# Nanobody mutants against a Eubacteriales DNA-binding protein

A helical phenylalanine, with a valine beside it and a proline just beyond, marks this site on a DNA-binding protein from Eubacteriales. Lysine, asparagine and glutamine side chains border that hydrophobic patch. The binder was a 125-residue nanobody. All structures and binding outcomes here were computed, and none has experimental support.

Target: MYNRLLNAMKEKNITITQIANLLGCRVATASDKINGVVDCGFYFDEATKIKNVFFPEYDIEYLFQREKRIA

Starting nanobody: QVQLVESGGGVVQTGDSLMLSCTVSGHTLSTITVGWFRQTPRKQREFVAAILGKYNITIYGNSVKGRFTVSRDNAKNMVYLRMNSLKPEDTAVYFCAVDLNLERSPFYPRYYDYWGQGTQVTVSS

Folding the sequences together gives this model.
Amino acid sequence: MYNRLLNAMKEKNITITQIANLLGCRVATASDKINGVVDCGFYFDEATKIKNVFFPEYDIEYLFQREKRIA
Amino acid sequence: QVQLVESGGGVVQTGDSLMLSCTVSGHTLSTITVGWFRQTPRKQREFVAAILGKYNITIYGNSVKGRFTVSRDNAKNMVYLRMNSLKPEDTAVYFCAVDLNLERSPFYPRYYDYWGQGTQVTVSS
Repeated sequence: MYNRLLNAMKEKNITITQIANLLGCRVATASDKINGVVDCGFYFDEATKIKNVFFPEYDIEYLFQREKRIA
Repeated sequence: QVQLVESGGGVVQTGDSLMLSCTVSGHTLSTITVGWFRQTPRKQREFVAAILGKYNITIYGNSVKGRFTVSRDNAKNMVYLRMNSLKPEDTAVYFCAVDLNLERSPFYPRYYDYWGQGTQVTVSS
């Protein structure tokens, strides 16, 4: 679960749809990665793209720190 | 070579609507980012809105979200900024700009490679 990313998205009004469009994936796929529904997170190139386009002021290691989701 | 010409500025009253246009020469809109910025004499250029052509993403500054809409006509190579519910605080020179690098943030003026000359928008009380 990417809690820091979710908080940054709320602060800047960035939607999951915008993230999905940037990555070229379905909204559900982006949502599942962000909320920790799936074990695979963002690849480094995906995380880099999100950081550089929407959150340039954030440190990427801070922004994409994960908290495990217990099924 | 990319050239940008803004038009549609003018003097309007609080609450009015206005539409700015940006004609983009020398590039296809679907491969670039076009951003709108505004500037008053005492402030740095403020991000207003952008359309990320490759991703078809629109994004807005917090002060204009819900009031302004950016759109484009790819066939005419034109980008539009429709401004609704205008306030005196929206008074500024408005610039369109092009970023040729699709992997950079649209928020920062320093990332834009080409700039128009600007068009004045004045909102009276």

Numbering is sequential along each chain, with no antibody scheme applied. Initially, the nanobody's CDR2 lay against the target's Gln18, Asn21, Leu22, Lys49 and Phe54, while CDR3 covered target Lys12, Asn52 to Phe54, and Pro56. All mutations were in the nanobody. Each mutant was made from, and compared with, the current lead, at first the starting design.

## Ile57→Gly/Ile59→Lys/Arg104→Val

Computed binding went down sharply with Ile57→Gly/Ile59→Lys in CDR2 and Arg104→Val in CDR3, and no reliable pose emerged. Ile57 had packed against target Gln18, Asn21, Leu22 and Phe54, and Ile59 against Phe54, while Arg104 only grazed Asn52 and Val53. Removing one hydrophobic side chain and charging another plausibly spoiled the packing around Phe54, though the mutations were not separated.

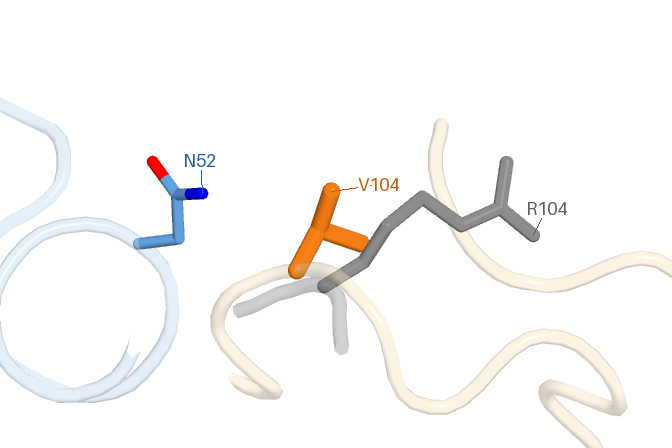
Arg104→Val near target Asn52, overlaid on the earlier pose, with the old side chain gray, the new one orange and target residues blue. In every panel, a dashed line is a polar contact in that particular model; the text goes by what most predictions agree on, which may be fewer bonds.

## Tyr108→Trp

The CDR3 mutant Tyr108→Trp was predicted to bind far more weakly. Tyrosine had rested on target Pro56, a common pairing of an aromatic face with a proline ring. Tryptophan is also aromatic, but its larger ring system may not have fitted, and the complex could not be modelled with confidence.

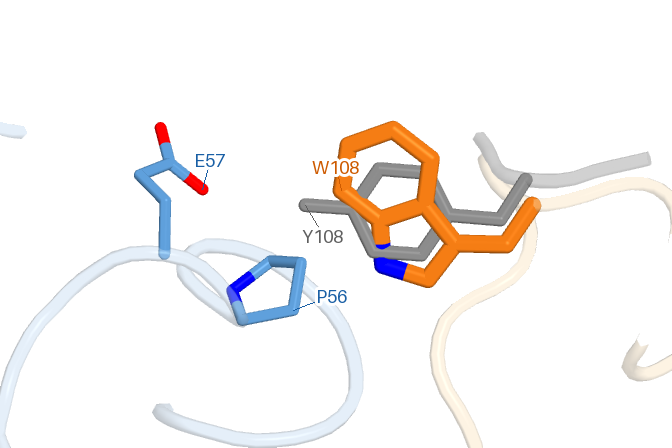
Tyr108→Trp with target Pro56 and Glu57.

## Tyr55→Phe/Ile57→Met/Thr58→Ile

Tyr55→Phe/Ile57→Met/Thr58→Ile, all in CDR2, came out far behind in the prediction. Tyr55 had packed on target Leu22 and hydrogen-bonded to Lys49, and phenylalanine lacks the hydroxyl for that bond. Methionine replaced the branched Ile57 with a more flexible chain. Thr58 had bonded to target Gln18 through its backbone, which isoleucine could in principle also do. The pose became uncertain, and no single mutation could be blamed.

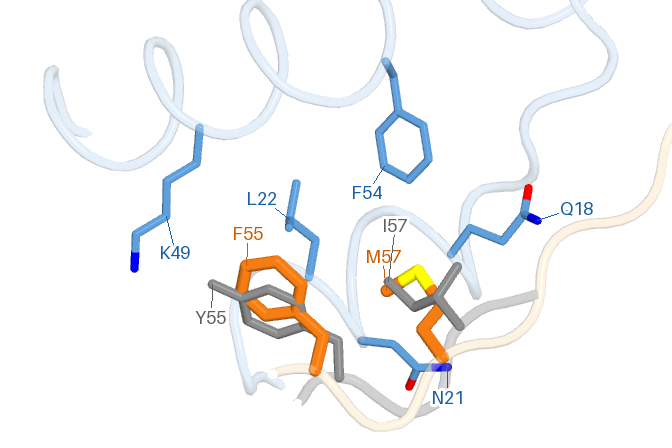
Ile57→Met and Tyr55→Phe with target Gln18, Asn21, Leu22, Lys49 and Phe54.

## Ile59→Trp

With Ile59→Trp in CDR2, predicted binding was much weaker. Isoleucine had sat directly against target Phe54, whereas the mutant had no dependable placement. Tryptophan kept the position hydrophobic, so its bulk or shape was the likelier problem.

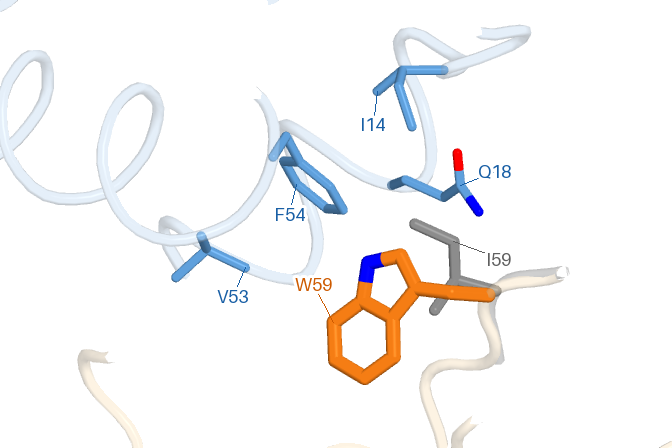
Ile59→Trp overlaid on the earlier pose, with target Ile14, Gln18, Val53 and Phe54.

## Leu52→Thr/Tyr55→Arg/Leu102→Asp

Leu52→Thr/Tyr55→Arg in CDR2, combined with Leu102→Asp in CDR3, underperformed badly in silico and gave no trustworthy pose. Both leucines had brushed target Val53, and their replacements made that neighborhood more polar. Arginine also put a positive charge where Tyr55 had bonded to target Lys49. Any of these changes could have contributed.

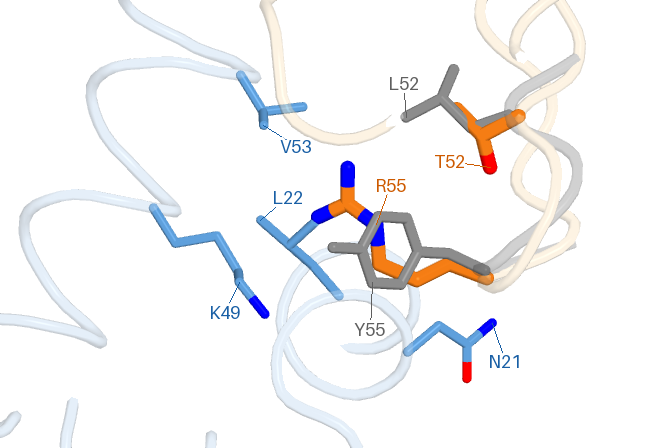
Tyr55→Arg and Leu52→Thr overlaid on the earlier pose, with target Asn21, Leu22, Lys49 and Val53.

## Phe107→Tyr

Phe107→Tyr in CDR3 raised computed binding, and this mutant became the current lead. The tyrosine ring packed on target Lys12, Phe54 and Pro56, just as phenylalanine had. Elsewhere, nanobody Tyr55 gained packing against target Lys49. The added hydroxyl may have suited the partly polar edge of the patch, but it formed no identified hydrogen bond, so the contacts explained the gain only in part.

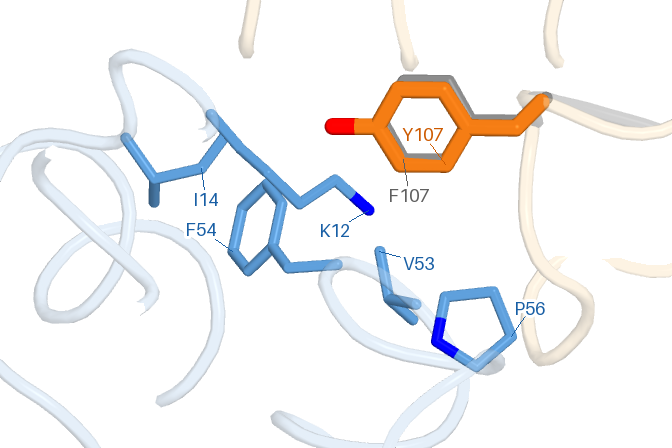
Phe107→Tyr with target Lys12, Ile14, Val53, Phe54 and Pro56.

## Leu52→Ser

Predicted binding was far weaker for Leu52→Ser in CDR2, which could not be placed reliably on the target. The leucine's slight contact with target Val53 hardly accounted for so large a loss. It may have supported the shape of the binding loops in a way that a small polar serine could not.

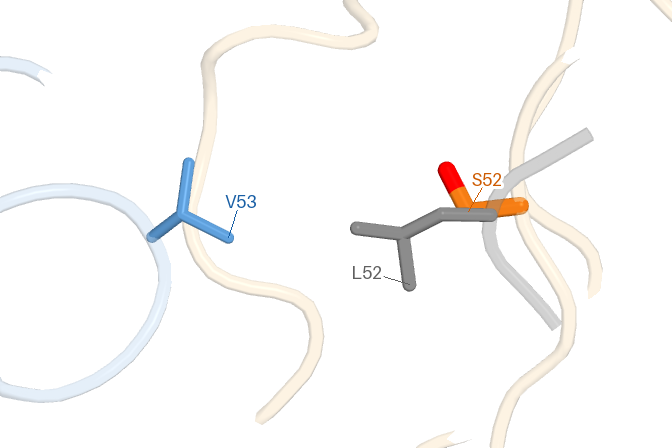
Leu52→Ser overlaid on the earlier pose, with target Val53.

## Ile57→Tyr

Ile57→Tyr in CDR2 fell far behind the current lead in the prediction. Isoleucine had fitted among target Gln18, Asn21, Leu22 and Phe54, and no convincing arrangement was found for tyrosine. A long, flat ring was probably a poor match for space that a compact aliphatic group had filled.

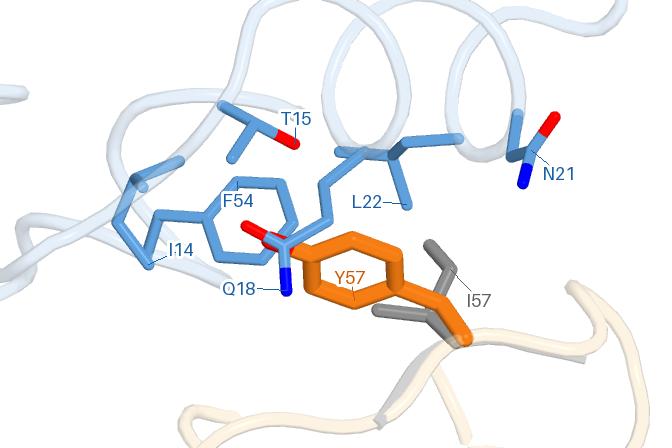
Ile57→Tyr overlaid on the earlier pose, with target Gln18, Asn21, Leu22 and Phe54.

## Glu103→Trp

Computed binding dropped steeply with Glu103→Trp in CDR3, leaving the pose in doubt. Glutamate had made only glancing contact with target Lys49, Asn52 and Val53. The mutation removed a negative charge near the lysine and added a large ring, either of which might have unsettled the loop.

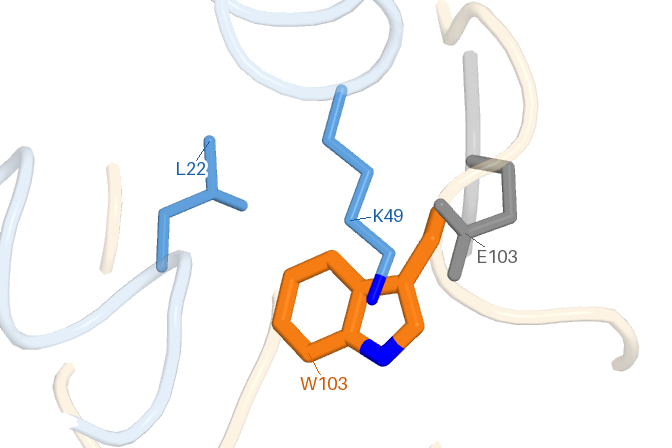
Glu103→Trp with target Leu22 and Lys49.

## Tyr55→His

The CDR2 mutant Tyr55→His was predicted to bind more weakly. Histidine still packed on target Leu22 but lost both the packing and the hydrogen bond with Lys49, presumably because it is shorter than tyrosine. A hydrogen bond from nanobody Asn62 to target Asn13 also disappeared.

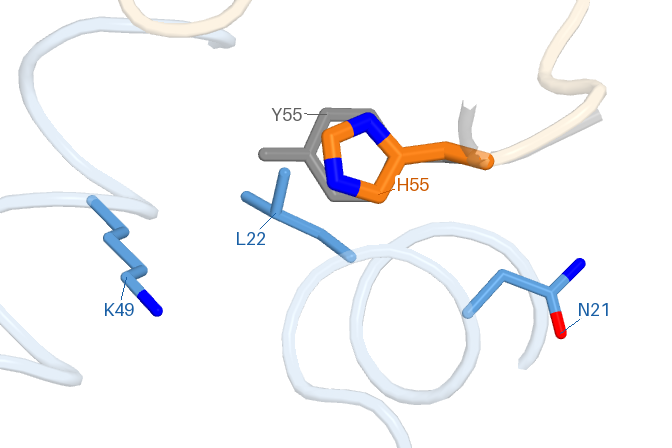
Tyr55→His with target Asn21, Leu22 and Lys49.

## Thr31→Asp/Glu103→Asp/Pro106→Val

Thr31→Asp in CDR1, together with Glu103→Asp/Pro106→Val in CDR3, underperformed in silico. Position 31 had no steady target contact before or after, while Asp103 gained a salt bridge to target Lys49. However, Val106 only skimmed target Val53, where proline had packed, and nanobody Ser105 lost its packing and backbone-directed hydrogen bond with that valine. Losing proline's rigidity may have loosened the loop enough to outweigh the salt bridge, although that mutation was not tested alone.

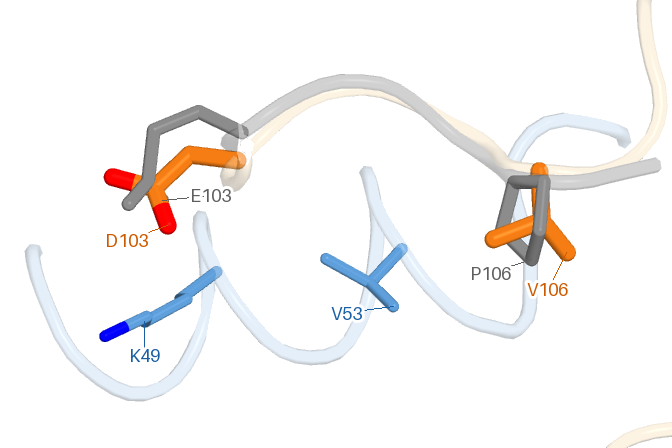
Glu103→Asp and Pro106→Val with target Lys49 and Val53.

## Tyr107→Glu

Tyr107→Glu in CDR3 made predicted binding much weaker, with no well-defined complex. The ring had covered target Lys12, Phe54 and Pro56. Glutamate could in principle pair with the lysine, but it offered little to the phenylalanine and proline, which likely needed a broad nonpolar surface.

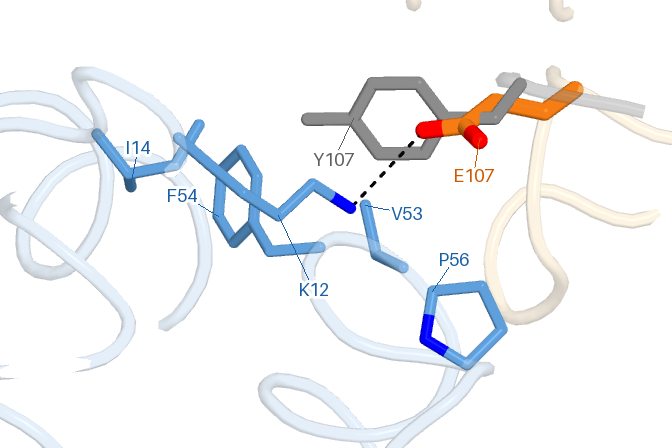
Tyr107→Glu with target Lys12, Ile14, Val53, Phe54 and Pro56.

## Arg104→Lys

Computed binding was essentially unchanged by Arg104→Lys in CDR3, and the current lead was retained. Arginine had lightly touched target Asn52 and Val53, and lysine grazed only Asn52. Exchanging one long, positive side chain for another at the margin of the interface apparently mattered little.

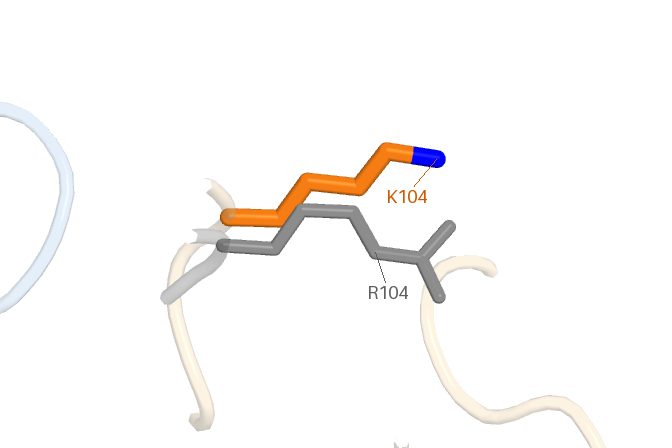
Arg104→Lys, with no target residue close enough to be drawn.

## Leu52→Trp

Leu52→Trp in CDR2 came out far behind in the prediction and lacked a credible pose. Tryptophan did not turn the leucine's marginal contact with target Val53 into useful packing. Taken with the serine mutant, this suggested that the position needed about leucine's size and shape, perhaps to support neighboring loops.

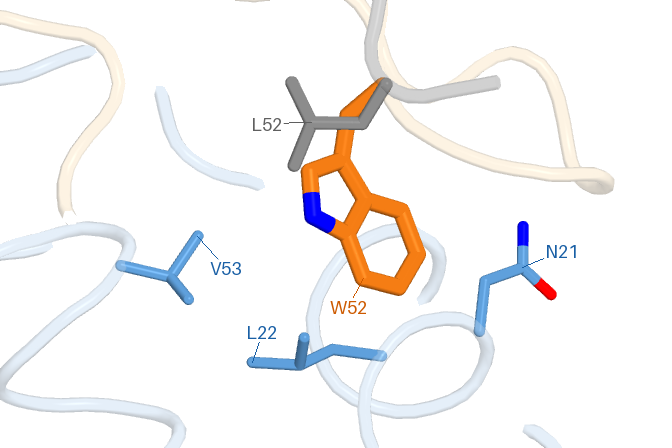
Leu52→Trp with target Asn21, Leu22 and Val53.

## Tyr107→Lys

The CDR3 mutant Tyr107→Lys was predicted to bind far more weakly, and its position on the target was unresolved. Lysine removed the ring from target Phe54 and Pro56 and brought a like charge toward Lys12. Since glutamate had also fared badly, loss of aromatic packing was a better common explanation than the sign of the charge.

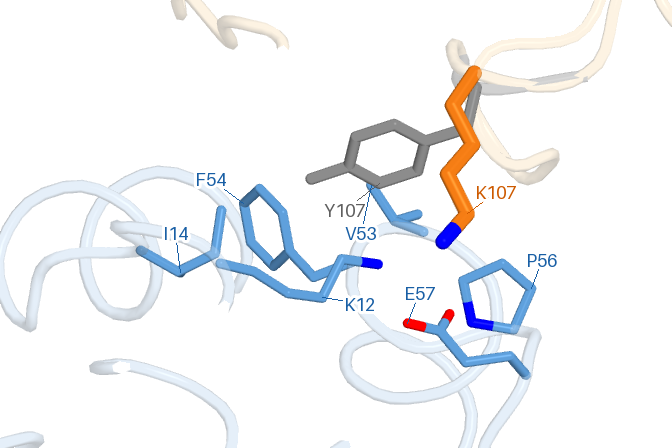
Tyr107→Lys overlaid on the earlier pose, with target Lys12, Phe54, Pro56 and Glu57.

## Tyr55→Arg

On its own, Tyr55→Arg in CDR2 sent computed binding down sharply. Arginine gave up tyrosine's contacts with target Leu22 and Lys49 and lay against Asn21 and Gly24 instead, possibly repelled by the lysine. Nanobody Ile57 also lost its packing on target Gln18, as did Ser105 on Val53. This mutation alone could therefore have accounted for the result of the earlier triple mutant containing it.

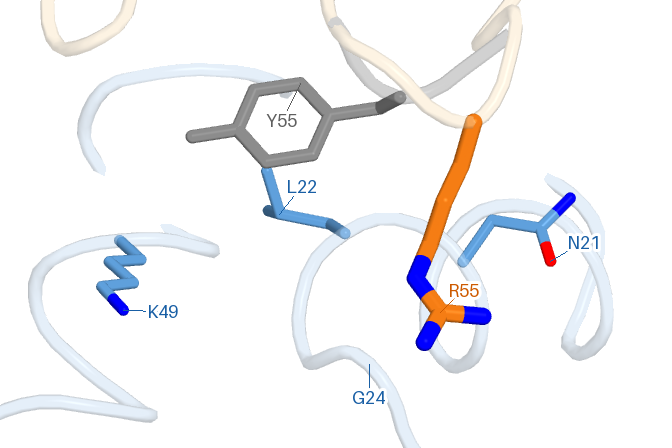
Tyr55→Arg with target Asn21, Leu22, Gly24 and Lys49.

## Ser105→Thr

Ser105→Thr in CDR3 outperformed the current lead in silico and replaced it. Like serine, threonine formed a backbone-to-backbone hydrogen bond with target Asn52, bonded to the backbone of Val53, and packed on Val53 and Pro56. The unchanged contacts did not explain the gain. The extra methyl group may have filled space better or steadied the loop while preserving the hydroxyl.

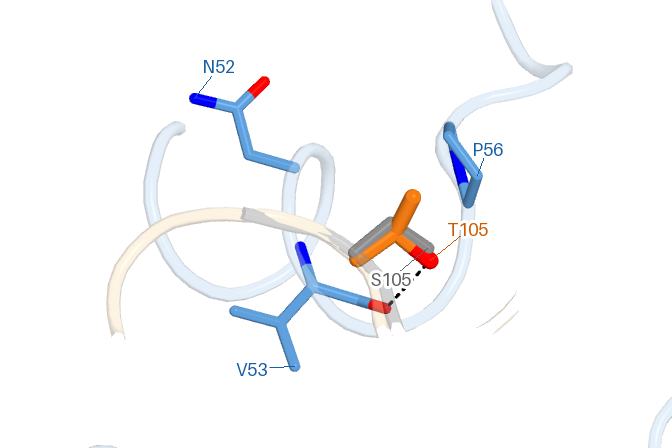
Ser105→Thr with target Asn52, Val53 and Pro56.

## Asp99→Leu/Glu103→Asp/Asp113→Asn

Predicted binding was stronger with Asp99→Leu/Glu103→Asp/Asp113→Asn in CDR3, and these mutations were carried forward. Positions 99 and 113 had no steady target contact in either form. Asp103 lightly touched target Asn52 and Val53, lost glutamate's slight contact with Lys49, and did not form the salt bridge seen earlier. The contacts gave no clear reason for the gain. Removing two negative charges might have altered the loop's conformation, but no single mutation could be credited.

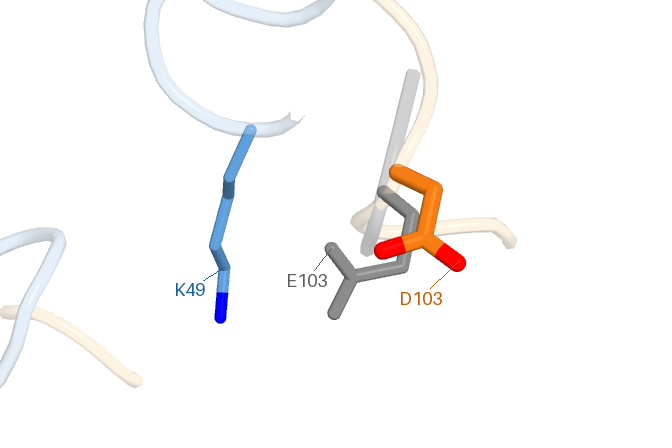
Glu103→Asp with target Lys49.

## The resulting nanobody

The best design overall carried Asp99→Leu/Glu103→Asp/Ser105→Thr/Phe107→Tyr/Asp113→Asn, all in CDR3. It was predicted to bind far more tightly than the starting nanobody, with a confidently modelled interface. The original contacts persisted. In addition, Tyr55 packed on target Asn21 and Lys49, and framework Lys65 hydrogen-bonded to target Asn13 as well as packing on it.

Final nanobody: QVQLVESGGGVVQTGDSLMLSCTVSGHTLSTITVGWFRQTPRKQREFVAAILGKYNITIYGNSVKGRFTVSRDNAKNMVYLRMNSLKPEDTAVYFCAVLLNLDRTPYYPRYYNYWGQGTQVTVSS

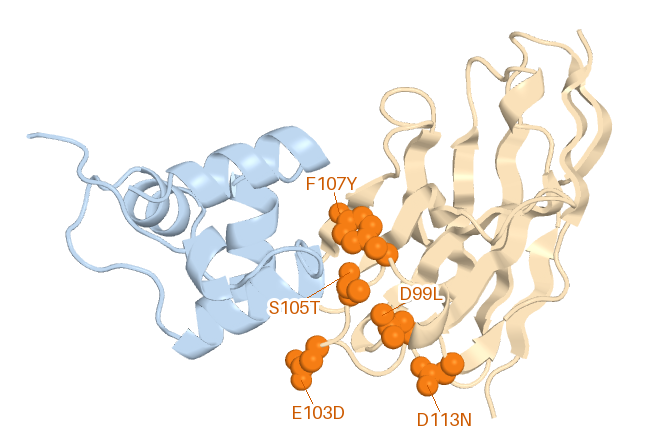
The final complex, with the target pale blue, the nanobody pale orange and side chains that differ from the start as orange spheres.

## What this target wants from a binder

The predictions favored close hydrophobic packing around target Phe54, supplied by compact, branched Ile57 and Ile59 and by an aromatic ring at nanobody position 107, preferably tyrosine. They favored tyrosine at 108 against target Pro56, and at 55, where it could both pack on Leu22 and hydrogen-bond to Lys49. Along target Asn52 and Val53, the preferred arrangement was a small hydroxyl-bearing residue at 105, threonine over serine, followed by Pro106. Nanobody Thr58 and Lys65 added hydrogen bonds to target Gln18 and Asn13.

The predictions disfavored larger aromatics at nanobody positions 52, 57, 59, 103 and 108, charges at 107, and arginine or histidine at 55. Leu52 was best left alone despite its slight contact, whereas position 104 tolerated lysine. Computed gains came from small changes that preserved existing contacts and from a combined change at the periphery of CDR3.